# Changing a nanobody against a DUF4189 domain-containing protein

The target is a DUF4189 domain-containing protein from Pseudomonadota. Its binding site combines a helix, a strand and nearby loop residues. The binder is a nanobody, a single antibody domain with the binding loops CDR1, CDR2 and CDR3.

Target sequence: MTPNYNNTPPPMPQQPAGEWITRWGAIGGNAPKGILGVSTGMPTEQAAIQAALADCRSKGGGSGCKLDISYYNQCAVLVTGNKLYNTSSAATVEQAAAKSLAVCQKADVNCRVHYSACSLPEFVRP

Starting nanobody: EVQLVESGGGLVQAGGSLRLSCAASGSISSILVMGWYRQAPGKQRVVVASILSSGITLYSNSVKGRFTISRDNAKNTVYLQMNSLKPEDTAVYYCWLQLRSGKHYWGQGTQVTVSS

Folding the sequences together gives this model.
Amino acid sequence: MTPNYNNTPPPMPQQPAGEWITRWGAIGGNAPKGILGVSTGMPTEQAAIQAALADCRSKGGGSGCKLDISYYNQCAVLVTGNKLYNTSSAATVEQAAAKSLAVCQKADVNCRVHYSACSLPEFVRP
Amino acid sequence: EVQLVESGGGLVQAGGSLRLSCAASGSISSILVMGWYRQAPGKQRVVVASILSSGITLYSNSVKGRFTISRDNAKNTVYLQMNSLKPEDTAVYYCWLQLRSGKHYWGQGTQVTVSS
């Protein structure tokens, strides 16, 4: 048997590369009743929407539950004033809050962030 | 609980300046936004200026260009520099803070009076 100067053991298998998985969220509700339905961390937009509406219905929102926003790999807020509300999404809660507070402040008083959440990408390994 | 203490109010002639301060103390968790509201006699309390923890600022149209909000994050203190004051700026000014938890707090208010 002839020695093989390239006979070093094969490198140990490297850990499989991971990947970033898109995560969805949604905000909905029955605004006249003050009932909020939300979801985060969902694998698809449809799942996020259905989970948020189901959450609204479980709290008594009934047939008045409506989607306000769906978002992915971002954060979202719901801002309320005395009369109106609005939602937005952005890379951070602070950016989304600034957008929605600016909208609220032009048209309403007593504006505040009522809800905030993030559905950021999740790193997973096979 | 969070306590907010305002200072810096007073009487000033039109065209003058004042600087308000508000220090937050107590069980302060992650702050989302701090700001100033004002309430003139017989009117609703309305926003003047807000600053988010990121440094983003918002101003009402009536004070843009005249008022500047700033913040010292290490001291949990917000400031309002009020320049070119008008009699219409006369009000009680309230400090306001909202935590990321959703809890919000008000100061006791400080009177600003601008004479013509």

Numbering runs sequentially along each chain, without an antibody scheme. The target's helix presents Glu94, Ala98, Leu101 and Gln105, and its strand runs from Arg112 to Ser116.

All structures here are computer models, and the effects on binding are predicted from them rather than measured. Each candidate changes the nanobody and is compared with the baseline, the best design so far.

## L52F and Q98P

Relative to the baseline, would L52F with Q98P be expected to raise or lower binding? Lower it sharply, most likely.

In CDR2, Leu52 rests against the target's Glu94 and Ala98. In CDR3, Gln98 touches the target's Val113 and hydrogen-bonds to its backbone. The candidate has no reliable placement on the target. Phenylalanine may crowd the helix, and proline cannot donate a hydrogen bond, but either change could be responsible.

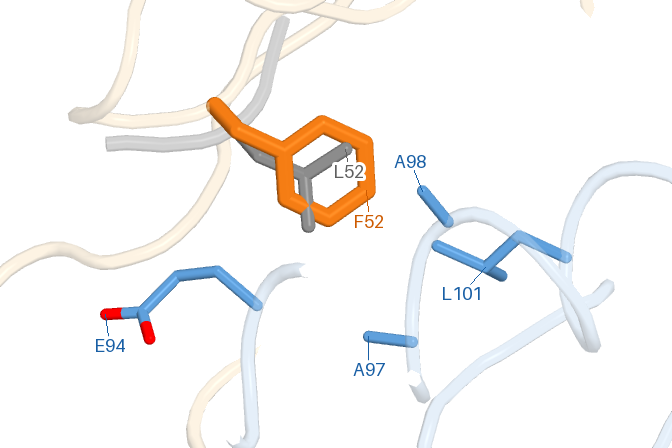
L52F laid onto the baseline pose near Glu94, Ala97, Ala98 and Leu101, with the old side chain gray, the new one orange and target residues blue. The close-ups each come from a single predicted structure, whose polar contacts are dashed; the discussion ignores those that don't recur across predictions.

## S54Y

Does S54Y bring about stronger predicted binding than the baseline's? No, it weakens greatly.

Ser54 in CDR2 lies against the target's Glu94. With tyrosine there, the model cannot settle on a binding position, perhaps because a large ring does not fit so close to the helix.

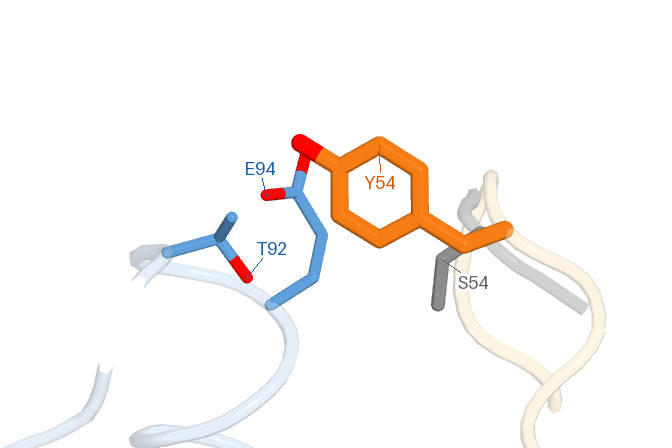
S54Y laid onto the baseline pose beside the target's Thr92 and Glu94.

## R100H

Tighter or looser binding after R100H? Much looser, by prediction.

Arg100 in CDR3 forms a salt bridge with the target's Glu94. Histidine is shorter and mostly uncharged at neutral pH, and the candidate's pose is uncertain. It probably removes an anchor without supplying another.

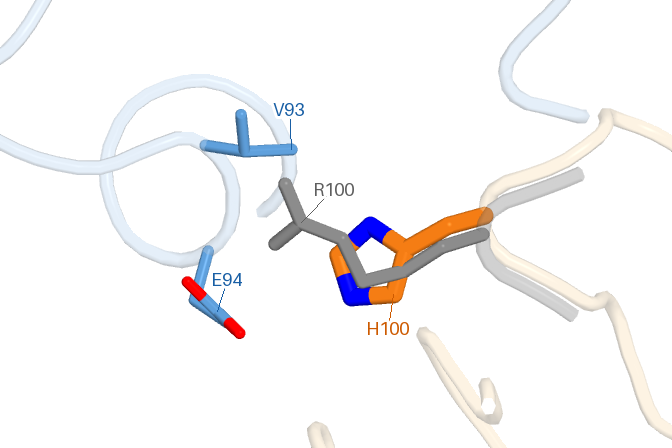
R100H laid onto the baseline pose near the target's Val93 and Glu94.

## L52P and S53L

Is the candidate with L52P and S53L worse at binding than the baseline? Yes, it is predicted to be far worse.

In CDR2, Leu52 covers the target's Glu94 and Ala98, while Ser53 hydrogen-bonds to Glu94. No dependable complex emerges after the changes. Proline may distort the loop, and leucine lacks serine's hydroxyl, though their effects cannot be separated.

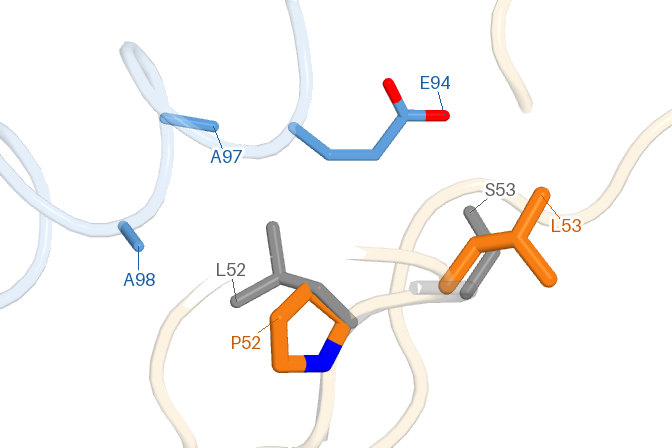
L52P and S53L laid onto the baseline pose near the target's Glu94, Ala97 and Ala98.

## W96D

Would W96D be expected to raise or lower binding? Lower it, most likely.

Trp96, at the base of CDR3, lies against the target's Arg112. Aspartate might in principle pair with that arginine, yet the candidate is not placed with confidence. A short, charged side chain seems a poor substitute for the broad ring.

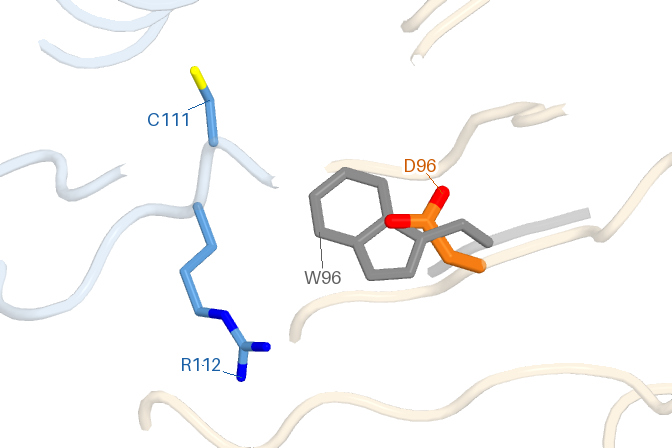
W96D with the target's Cys111 and Arg112.

## L58F and W96F

Do L58F and W96F together strengthen binding? No, predicted binding falls steeply.

Leu58 in CDR2 makes a hydrophobic contact with the target's Leu101, and Trp96 in CDR3 meets its Arg112. Both positions stay hydrophobic, but the pose becomes unreliable. Shape may therefore matter at one or both.

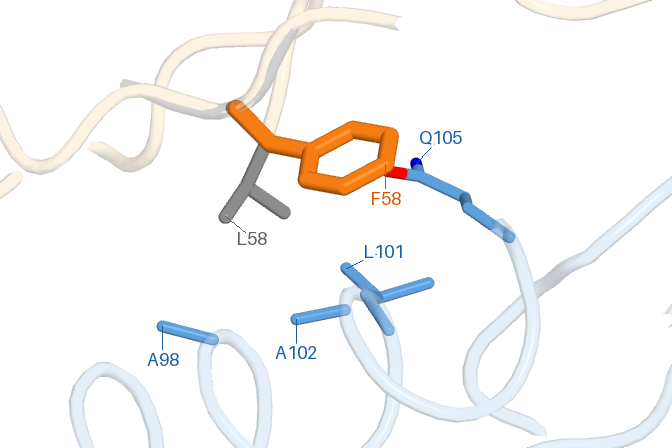
L58F laid onto the baseline pose near the target's Ala98, Leu101, Ala102 and Gln105.

## S54N and L58K

Tighter or looser after S54N and L58K? Far looser, the model suggests.

These CDR2 changes replace the serine touching the target's Glu94 and the leucine touching its Leu101. The candidate has no well-defined position. Asparagine may need too much room, or lysine's charge may sit badly against a nonpolar patch.

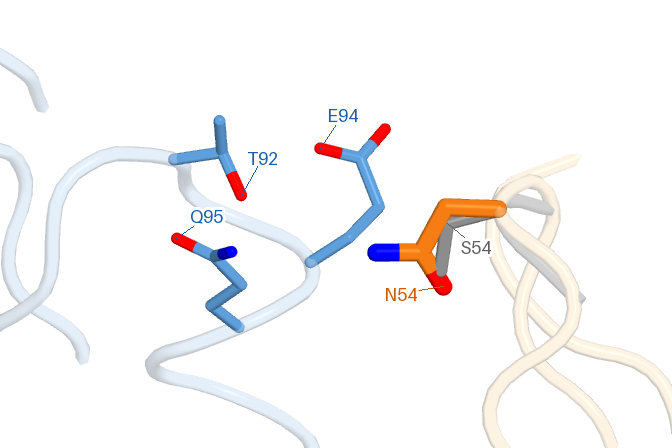
S54N laid onto the baseline pose near the target's Thr92, Glu94 and Gln95.

## I56K and L58R

Is the candidate with I56K and L58R a worse binder than the baseline? Yes, much worse in the prediction.

In CDR2, Ile56 contacts the target's Gln95 and Ala98, and Leu58 continues along the helix to Leu101. With both positively charged, no trustworthy arrangement appears. Burying charge on this largely nonpolar face is a plausible cost, although neither change is tested alone.

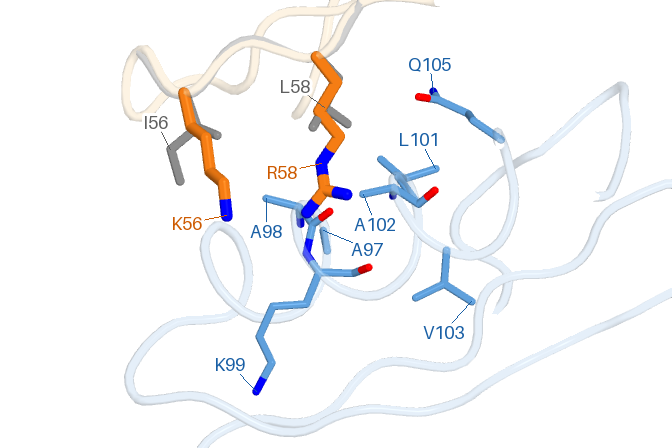
L58R and I56K laid onto the baseline pose near the target's Ala98, Lys99, Leu101 and Gln105.

## L52D and I56T

Should L52D with I56T raise or lower binding? Lower it greatly, most likely.

Leu52 and Ile56 of CDR2 both rest on the target's Ala98, and the candidate cannot be positioned reliably. Aspartate could repel the target's Glu94, while threonine offers less hydrophobic surface than isoleucine. Either or both could explain the loss.

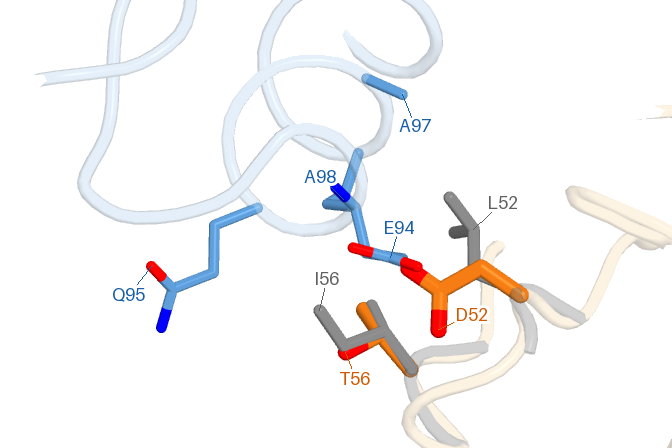
L52D and I56T laid onto the baseline pose near the target's Glu94, Gln95, Ala97 and Ala98.

## H104Q

Does H104Q bring about stronger binding than the baseline's? Yes, stronger binding is predicted.

His104 in CDR3 both touches and hydrogen-bonds to the target's Arg112. Gln104 keeps the touch but loses the bond, so the contacts do not explain the gain. The flexible, neutral amide may simply fit more comfortably beside arginine. H104Q is carried forward into the new baseline.

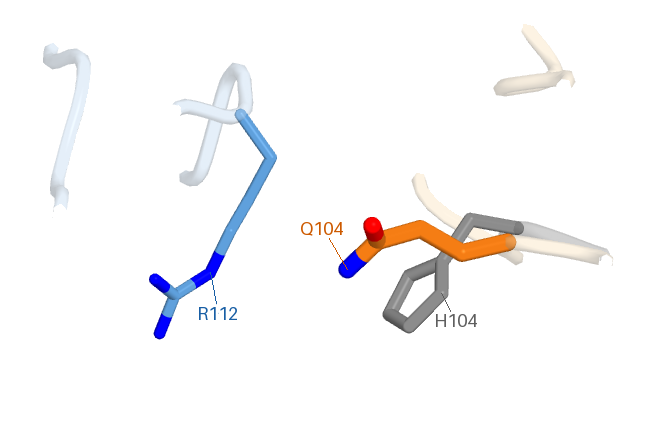
H104Q beside the target's Arg112.

## R100Y

Tighter or looser binding after R100Y? Much looser than the new baseline, by prediction.

Tyrosine cannot reproduce the salt bridge from CDR3's Arg100 to the target's Glu94, and the candidate's placement is doubtful. As with histidine, the ring by itself apparently fails to make up for that anchor.

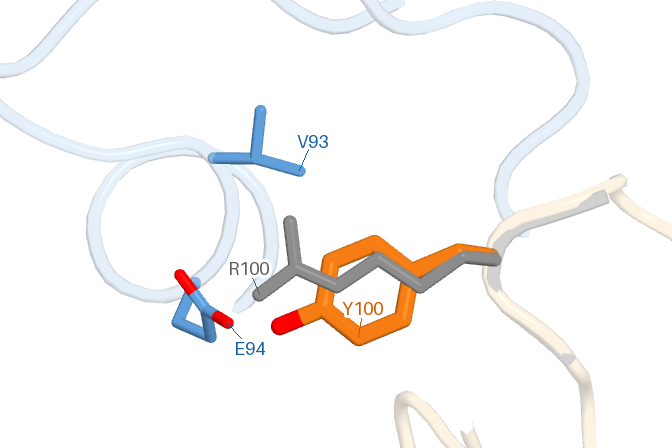
R100Y laid onto the baseline pose near the target's Val93 and Glu94.

## L58H and Q98L

Is the candidate with L58H and Q98L worse at binding? Yes, it is expected to be far worse.

Histidine puts a polar ring where CDR2's Leu58 meets the target's Leu101. Leucine removes the amide with which CDR3's Gln98 can bond to the target's Val113 backbone. No convincing pose results, and the blame cannot be divided between them.

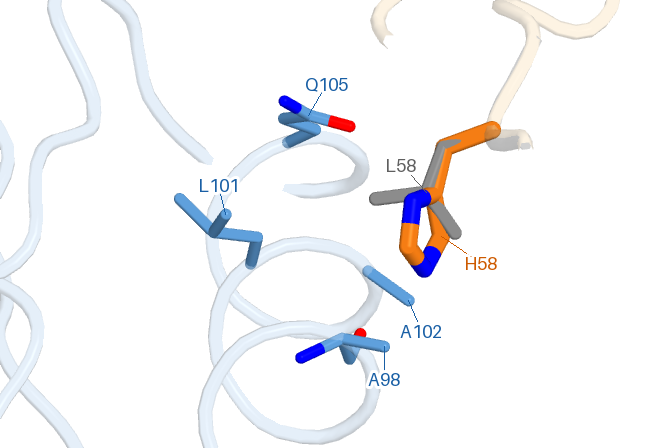
L58H laid onto the baseline pose near the target's Ala98, Leu101, Ala102 and Gln105.

## S50L

Would S50L be expected to raise or lower binding? Lower it, most likely.

Ser50 in CDR2 only grazes the target's Gln105. Leucine also reaches its Leu101, but both contacts are faint, and the nanobody's framework residue Gln44 loses touch with the target's Val109. The added bulk may shift the nanobody without gaining a snug fit.

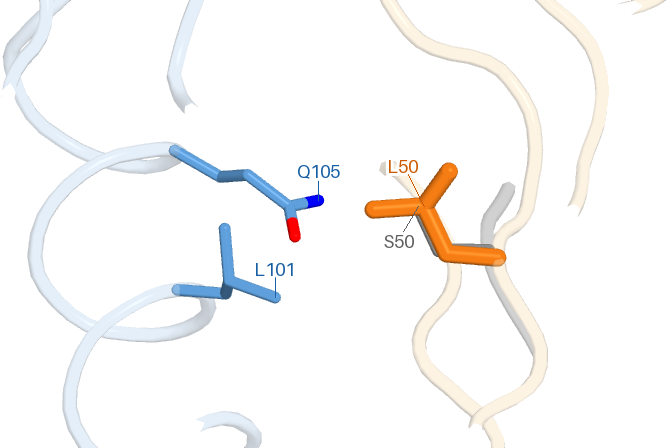
S50L near the target's Leu101 and Gln105.

## L32E

Does L32E strengthen binding? No, computed binding weakens greatly.

Leu32 in CDR1 sits against the target's Val113. With glutamate, the pose is no longer dependable. The change probably trades a hydrophobic contact for an unwelcome negative charge near the target's Glu94.

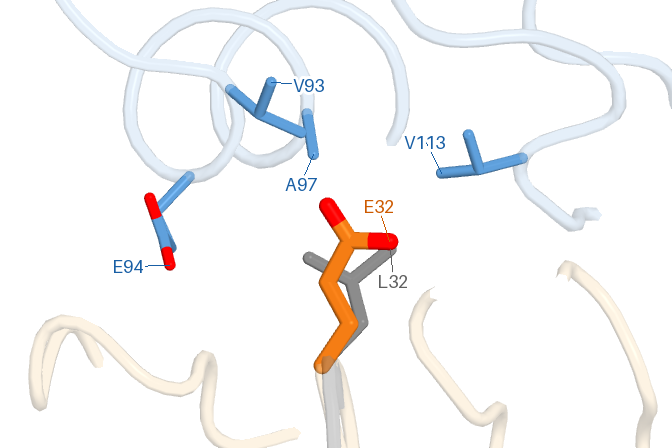
L32E laid onto the baseline pose near the target's Val93, Glu94, Ala97 and Val113.

## R100Y and G102L

Tighter or looser after R100Y with G102L? Much tighter, the model predicts.

In CDR3, Tyr100 replaces the salt bridge with a hydrogen bond to the target's Glu94 and lies against both Val93 and Glu94. Gly102 has no lasting contact, whereas Leu102 spreads across the target's Val113, His114 and Tyr115. Elsewhere, the nanobody's Leu32 gains contact with Glu94, and its Gln44 again leaves Val109.

R100Y alone fares far worse on the same baseline, so G102L makes the difference between these candidates. Leucine may secure the loop against the strand and let tyrosine settle by the helix. G102L is never tested alone, so whether tyrosine improves on arginine here is unknown. Both changes are kept.

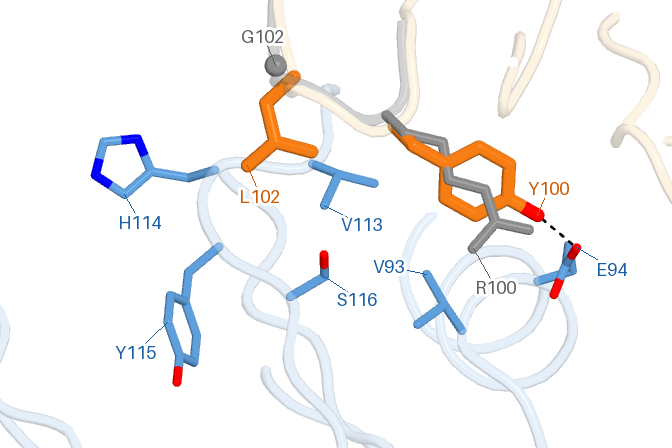
R100Y and G102L with the target's Val93, Glu94, Val113, His114, Tyr115 and Ser116.

## The resulting design

The best design carries R100Y, G102L and H104Q. Its interface is modelled with confidence, and its predicted binding is far better than that of the starting nanobody.

Final sequence: EVQLVESGGGLVQAGGSLRLSCAASGSISSILVMGWYRQAPGKQRVVVASILSSGITLYSNSVKGRFTISRDNAKNTVYLQMNSLKPEDTAVYYCWLQLYSLKQYWGQGTQVTVSS

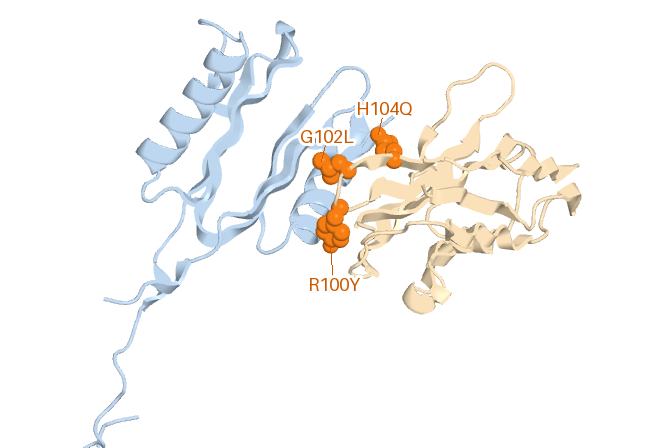
The whole final complex, with the target pale blue, the nanobody pale orange and the side chains that differ from the start as orange spheres.

## What this target wants from a binder

Along the target's helix, the predictions favor aliphatic side chains: the nanobody's Leu52 and Ile56 over Ala98, Leu58 against Leu101, and framework Val47 beside Gln105. Around the target's Glu94, they favor the small Ser53 and Ser54 and a polar partner at nanobody position 100, either arginine or tyrosine accompanied by Leu102.

Along the target's strand, they favor the nanobody's hydrophobic Leu32 and Leu102 on Val113, with Gln104 beside Arg112. The nanobody's Gln98 and framework Tyr37 supply hydrogen bonds to the target backbone at Val113 and Cys111, respectively.

In the nanobody, the predictions argue against a negative charge at 32 or 96, bulky replacements at 50 or 54, and exchanging Arg100 for a ring without support elsewhere. Charges, rings and proline at CDR2's aliphatic positions also look unfavorable, though that evidence comes only from paired changes.